# Designing a minibinder for a MobB domain protein

The target is the molybdopterin-guanine dinucleotide biosynthesis protein B (MobB) domain-containing protein from unclassified Thermoplasmatales.

Target sequence: MHTTLEMSEKVFGIYGKSDTGKTTLIIDIVKNLTKEGFNIASIKITNKKIGIDTKGKDTWKHAEAGSKLIVFSSPIETNFIFKKSKDLSEIIKIINQINKYDLILVEGANDKHIPKIRIGNIEERENTIFTYSGNLKEVIEFLKTKFLGGKNDNKS

Starting minibinder: SAEYAYLSLSGPDPFADGPGEVMIILLLPDDITNDNLARAILAALEIAREERATGKETVVEAAVDPDGELDYEVLTPEEYEAKLAAQ

Predicted starting complex, target first:
Amino acid sequence: MHTTLEMSEKVFGIYGKSDTGKTTLIIDIVKNLTKEGFNIASIKITNKKIGIDTKGKDTWKHAEAGSKLIVFSSPIETNFIFKKSKDLSEIIKIINQINKYDLILVEGANDKHIPKIRIGNIEERENTIFTYSGNLKEVIEFLKTKFLGGKNDNKS
Amino acid sequence: SAEYAYLSLSGPDPFADGPGEVMIILLLPDDITNDNLARAILAALEIAREERATGKETVVEAAVDPDGELDYEVLTPEEYEAKLAAQ
């Protein structure tokens, strides 16, 4: 028996084929919503080595060395890298203690309890609630209507 | 291979950012609670705001105790690399 605690109210997975505009869509969603004053958090769980600084520093290598958490902050981005020893719900609780986030996006979420946005026409995963077919305006309005209209009782 | 969480925070930031850049390395104790980890992260974000306001590129190495309190040192990138090479 699983509880899908409060995380289902503003937490969404985003999935789709690589190299078919997935990264661009995620960037465009975050950019548009932050421009309107919304606070957005995103989470990616991966075993791939990803540099997160603007100068190509090897921040990944620092994260590999023991029980470390790396914070990188620049005019462009504030990012964290840490070894995944906590489940997603615990990570979301930490994020919520940092600030009030209007939307939390989880890249590549496979968990059937997380509502998901599908990009394109790949095999549909369980709990898919929206399919993006190339219309950025449509997915932005969907997100705003569902979460960012300011009328949800469960978010206060 | 191990899995890692990459978190990105965007939007109006109560820790308004300056023109600088900072990398903060938090050395975590075993079994830190989620509440105390959040405390440590909030403290790190305040340090980042202060360091970014200088307009310089800095590295902060911080030991985190189980209560989420930081004992830290501010270094230039060159000083940090020299410290790593001496270990």
């Amino acid at each position: 028996m699983h509880t899908t605690l409060e995380m289902s109210e503003k937490v969404f997975g985003i999935y789709g084929k690589s190299d078919t505009g997935k990264t661009t869509l995620i960037i465009d969603i975050v950019k548009n919503l932050t421009k309107e004053g919304f606070n957005i958090a995103s989470i990616k769980i991966t075993n791939k080595k990803i540099g997160i600084d603007t100068k190509g520093k090897d921040t990944w290598k620092h994260a590999e060395a023991g029980s470390k958490l790396i914070v990188f902050s620049s005019p462009i981005e504030t990012n964290f890298i840490f070894k995944k020893s906590k489940d997603l719900s615990e990570i979301i609780k930490i994020i919520n203690q940092i600030n009030k986030y209007d939307l939390i996006l989880v890249e590549g979420a496979n968990d059937k309890h997380i509502p998901k946005i599908r990009i394109g026409n790949i095999e549909e995963r369980e709990n898919t609630i929206f399919t993006y077919s190339g219309n950025l305006k449509e997915v932005i309005e969907f997100l705003k209507t569902k979460f960012l209209g300011g009328k949800n009782d469960n978010k206060s | 291979s191990a899995e890692y969480a990459y978190l990105s925070l965007s939007g109006p930031d109560p820790f308004a950012d300056g023109p600088g850049e900072v990398m903060i390395i938090l050395l975590l104790p075993d079994d830190i609670t989620n509440d105390n980890l959040a405390r440590a992260i909030l403290a790190a974000l305040e340090i980042a705001r202060e360091e970014r306001a200088t307009g310089k590129e800095t590295v902060v190495e911080a030991a985190v105790d189980p209560d989420g309190e930081l004992d830290y040192e501010v270094l230039t990138p060159e000083e940090y690399e020299a410290k790593l090479a001496a270990q």

All structures here are predictions, and every binding outcome is computed from them rather than measured.

## The binder's second strand, first helix and a nearby loop

The first trial changes E to P at position 21, in the binder's second strand. E21 hydrogen-bonds to the target's T54 and rests against its F72 and S74. For the proline variant, predicted binding is weaker than for the parent, the best design so far. P21 keeps only the F72 contact, probably because its compact ring lacks the reach and polar tip of glutamate.

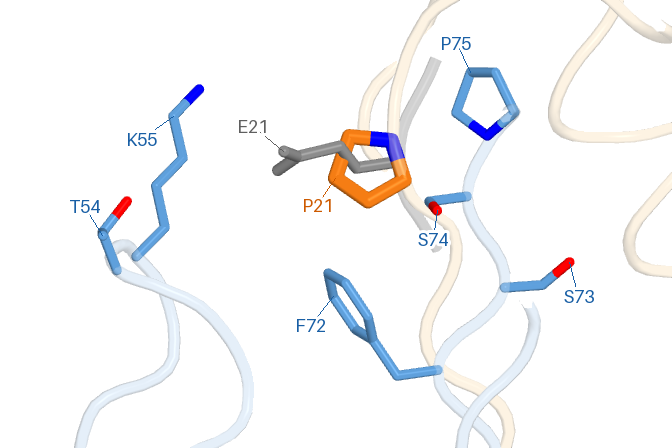
E to P at position 21 near the target's T54, F72 and S74, with the old side chain gray, the new one orange and target residues blue. The close-ups each come from a single predicted structure, whose polar contacts are dashed; the text goes by what most predictions agree on, which may be fewer bonds.

Trial 2 changes R to Q at position 52, in the first helix. R52 lies along the target's S73 and S74, hydrogen-bonding to the S74 backbone. If this mutation goes ahead, the parent is expected to remain the far better binder. Q52 hydrogen-bonds to the backbone of both serines but stops packing against S74. Arginine's length or charge seems to supply something those bonds cannot replace.

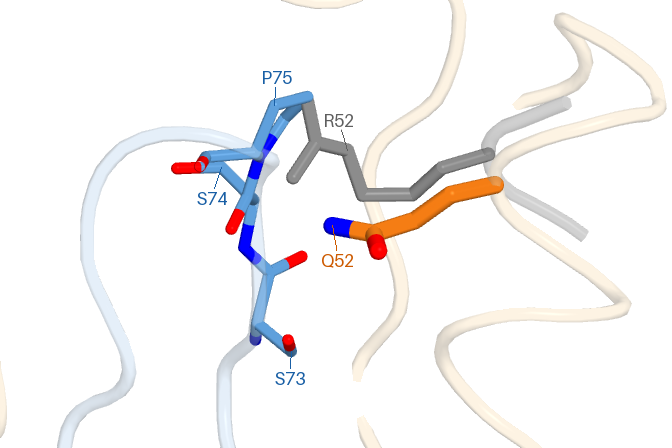
R to Q at position 52, beside the target's S73, S74 and P75.

Trial 3 changes N to D at position 36, a first-helix site with no stable target contact. With this mutation, binding is predicted to improve, and the variant becomes the parent. D36 has no stable contact either, but the binder's D30 gains a hydrogen bond to the target's S67. The benefit is presumably indirect; a negative charge near the start of a helix can stabilize it.

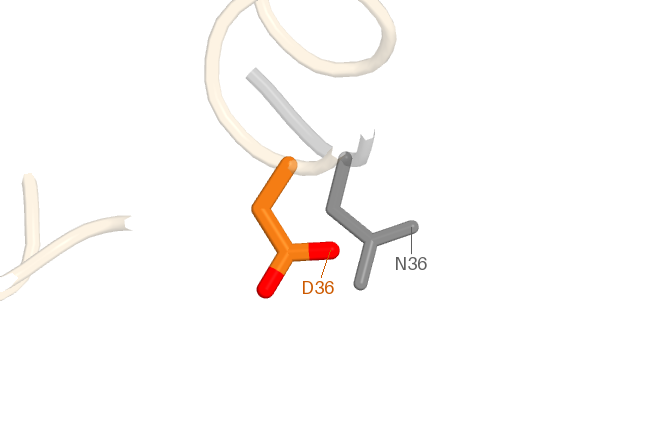
N to D at position 36, with no target residue close enough to draw.

Trial 4 changes E to Y at position 57, a binder loop site that forms salt bridges with the target's K55 and K57. The tyrosine variant is predicted to bind less well, so the parent stays. Y57 only brushes the target's K55, T59 and F72. A neutral ring is probably a poor substitute for an acid beside these lysines.

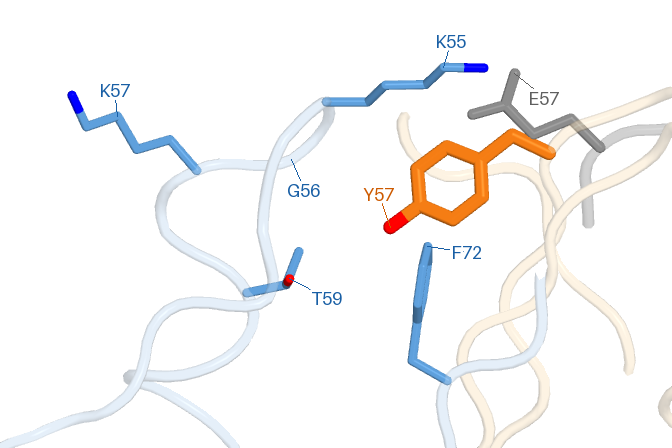
E to Y at position 57, near the target's K55, K57, T59 and F72.

Trial 5 changes L to N at position 37, in the first helix, where leucine presses against the target's K86 and I94. In the prediction, the parent is by far the better binder. N37 still meets K86 but loses I94. A short amide is likely ill suited to covering this hydrophobic part of the target's helix.

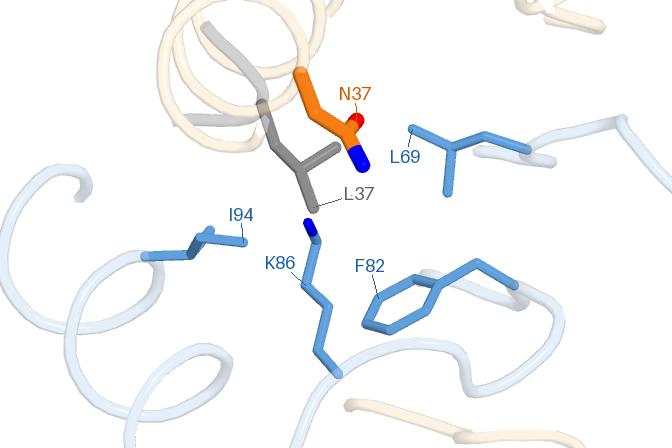
L to N at position 37, among the target's L69, F82, K86 and I94.

Trial 6 changes I to D at position 25, in the second strand, where isoleucine sits against the target's I70. If this mutation is made, binding is expected to be much poorer. D25 hydrogen-bonds to the target's H62 and touches S67, but leaves I70. The new bond apparently cannot pay for the lost hydrophobic pairing, and aspartate is also a poor strand former.

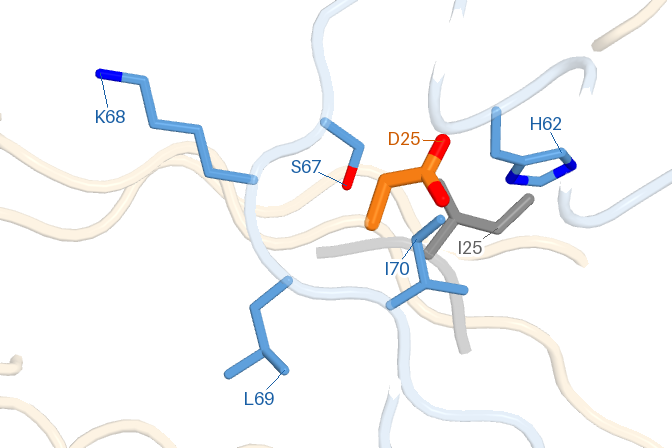
I to D at position 25, near the target's H62, S67 and I70.

Trial 7 changes A to D at position 48, a first-helix residue that just grazes the target's S73. For this variant, modelled binding is far weaker. D48 hydrogen-bonds to S73, while the binder's L7 and E21 lose contact with the target's I43 and F72, respectively. The site may be too tight or too shielded from water for a carboxylate.

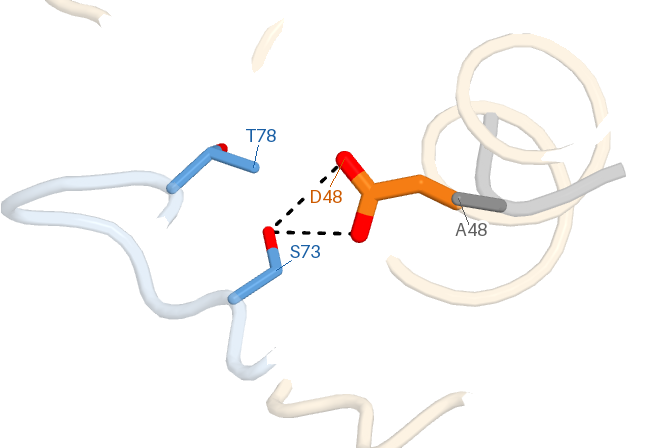
A to D at position 48, beside the target's S73 and T78.

## The loops flanking the binder's first strand

Trial 8 changes A to D at position 2, which lightly touches the target's T46 and N47. The variant is predicted to roughly match the parent, which is retained. D2 forms a salt bridge with the target's K83. At a chain end, probably flexible and exposed to water, such a pairing may contribute little.

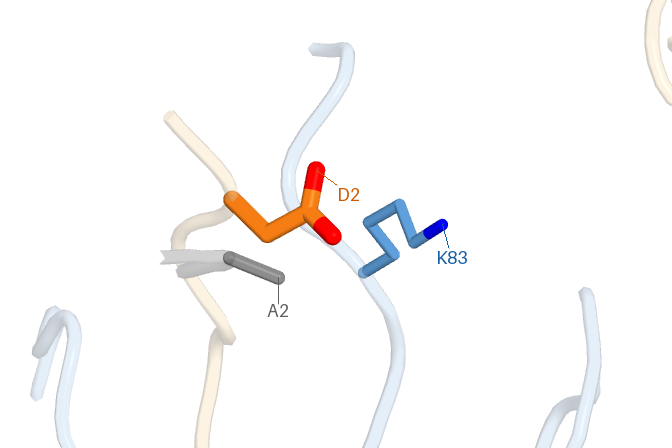
A to D at position 2, beside the target's K83.

Trial 9 changes P to N at position 14, in the loop between the first two strands. P14 makes only glancing contact with the target's N99. With this mutation, binding is expected to be better, and the variant becomes the parent. N14 merely skims the target's N39, S74 and Y101, but the binder's D13 now hydrogen-bonds to N39, and its S8 to the target's E77. Removing proline's backbone constraint may let the loop settle against the target.

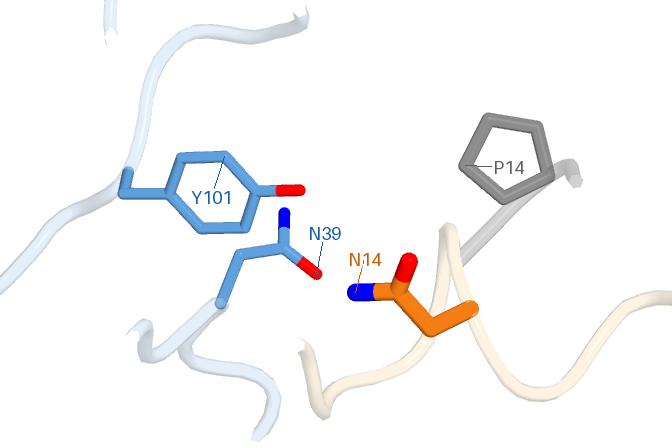
P to N at position 14 near the target's N39 and Y101, with the old binder laid onto the new pose.

Trial 10 changes E to D at position 21, just beyond that loop. In this parent, E21 contacts the target's F72 and S74. The aspartate variant is predicted to bind more weakly and is set aside. Like proline earlier, D21 holds F72 but loses S74. Since the charge is preserved, the result suggests that glutamate's length matters.

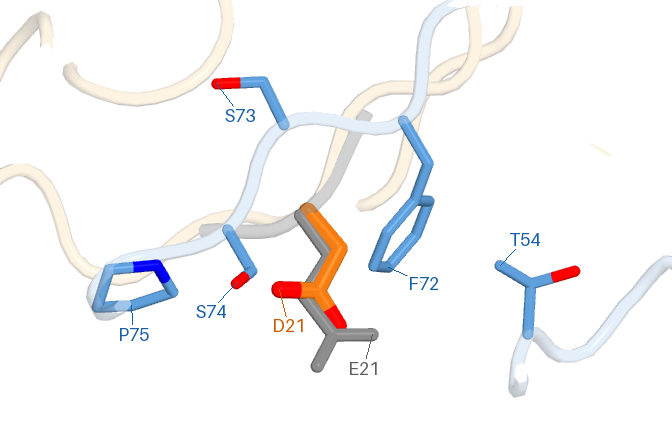
E to D at position 21, near the target's T54, F72 and S74.

Trial 11 changes P to T at position 12, where the proline ring leans on the target's G37. The parent is predicted to outperform this variant by a wide margin. T12 shifts to the target's N39 and hydrogen-bonds to it, while the binder's Y6 loses its bond to the target's K48 backbone. Unlike P14, this proline may fix a turn that helps position the first strand.

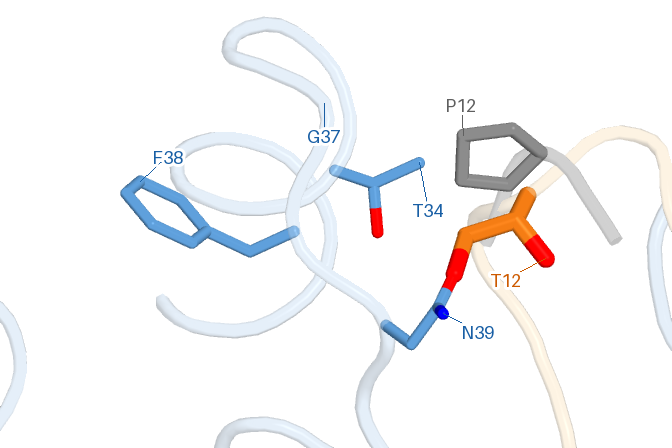
P to T at position 12, near the target's G37, F38 and N39.

Trial 12 changes G to N at position 20, a loop residue at the fringe of the target's S73, S74 and P75. If this mutation is made, predicted binding is poorer. N20 has the same faint contacts, while the binder's M23 loses the target's I70. The local contacts offer no explanation, though the loop may need glycine's backbone freedom.

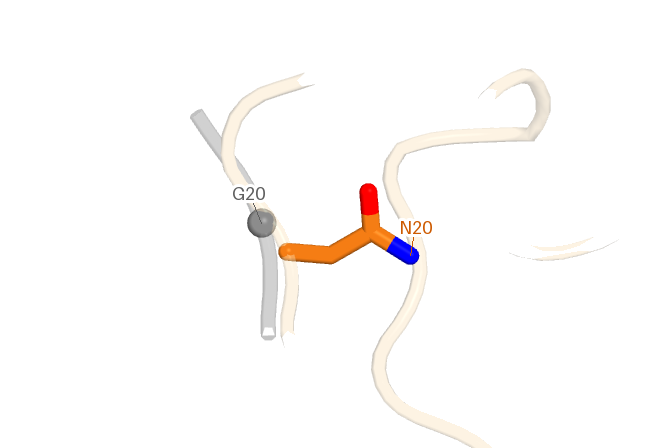
G to N at position 20, with no target residue close enough to draw.

## The binder's second strand and the surrounding sites

Trial 13 combines V to L at position 22 with L to Y at position 26. V22 pairs through its backbone with the target's S73; L26 does so with the target's L69 and also nestles against it. For the double variant, predicted binding is much weaker. Both pairings survive and L22 adds packing against S73, but the binder's Y6 loses its contacts with the target's T46, K48 and I50. The extra bulk may shift the first strand, although neither mutation can be singled out.

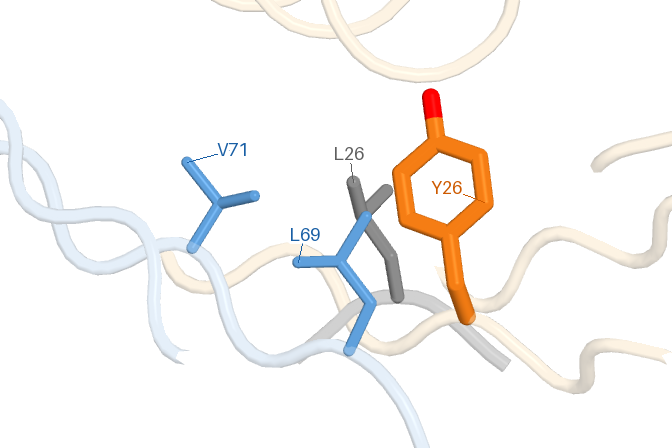
L to Y at position 26, beside the target's L69 and V71.

Trial 14 combines two loop mutations, G to A at position 18 and E to D at position 57. G18 grazes the target's P75, and E57 has no stable target contact in this parent. The variant is predicted to outperform the parent and replaces it. A18 still only grazes P75, D57 forms a salt bridge with the target's K55, and the binder's N14 gains a hydrogen bond to the target's S74 backbone. A better-placed acid or a stiffer loop could explain the gain, but their shares are unknown.

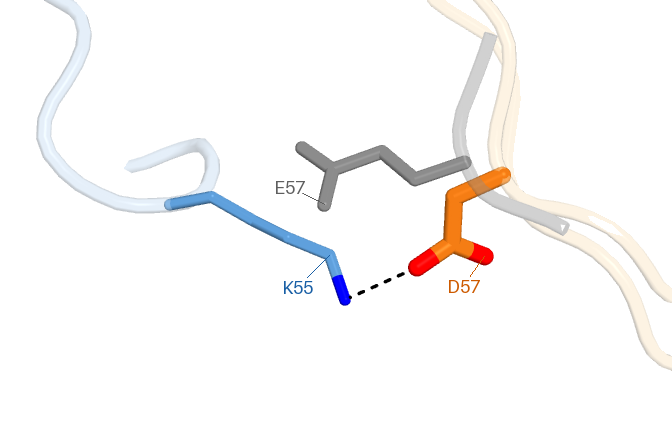
E to D at position 57, beside the target's K55.

Trial 15 changes L to N at position 28, just after the second strand. L28 makes a backbone hydrogen bond with the target's S67 and lies against its S67, K68 and L69. With this mutation, binding is expected to be far poorer. N28 keeps no stable contact, not even the backbone bond. Leucine's hydrophobic packing probably pins this end of the strand in place.

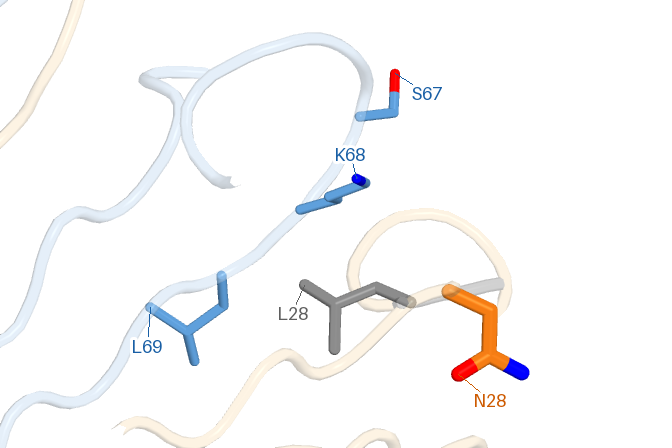
L to N at position 28, near the target's S67, K68 and L69.

Trial 16 combines I to L at position 24 with L to R at position 45. I24 meets the target's V71 through backbone and side chain, while L45, in the first helix, covers the target's T78 and F80. This variant is predicted to bind less well, so the parent stays. L24 preserves the V71 contacts, but R45 leaves T78 and F80 and hydrogen-bonds to the target's I98 backbone. Uncovering F80 is a plausible cause, though the mutations are not tested separately.

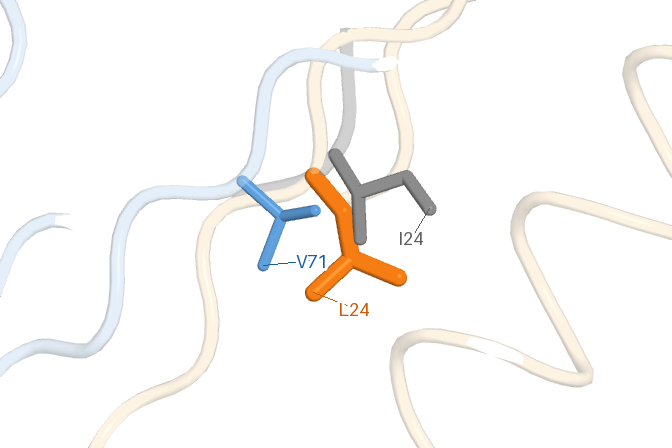
I to L at position 24, beside the target's V71.

## What the target asks of a binder

The best design comes from trial 14 and carries N to D at position 36, P to N at position 14, G to A at position 18 and E to D at position 57. Its interface is confidently modelled, and it is predicted to bind far better than the starting design.

Final minibinder: SAEYAYLSLSGPDNFADAPGEVMIILLLPDDITNDDLARAILAALEIAREERATGKDTVVEAAVDPDGELDYEVLTPEEYEAKLAAQ

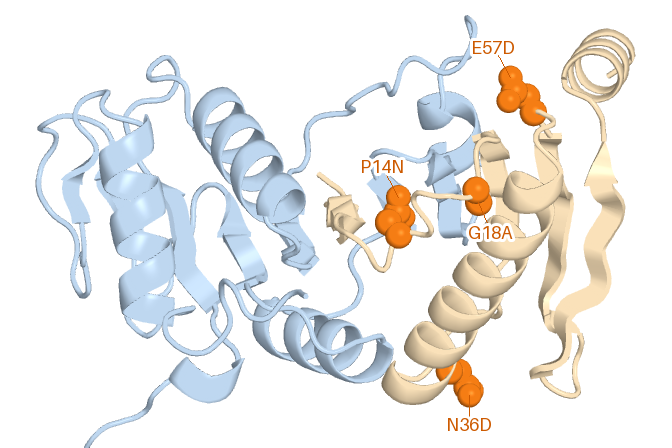
The final complex, with the target pale blue, the binder pale orange and side chains that differ from the start as orange spheres.

The modelled interface rests on backbone pairing. Binder residues 3 to 10 run between the target's I40–T46 and T78–K84 segments, and residues 22 to 28 pair with its S67–S73 segment. The predictions favor hydrophobic side chains around this framework: the binder's I25 against the target's I70, L28 against L69, L37 against I94 and, less certainly, L45 against F80.

Among polar binder residues, they favor long side chains at E21 and R52 near the target's S74, an acid at position 57 near the target's K55, and D36 away from direct contact. They also favor a small A48 and a loop that keeps P12 and G20 but has asparagine at position 14.

They argue against enlarging positions 22 and 26 together, and against trading hydrophobic packing or a snug fit for polar groups. A new hydrogen bond alone is a poor guide, since those made by the binder's T12, D25 and D48 all accompany much weaker predicted binding.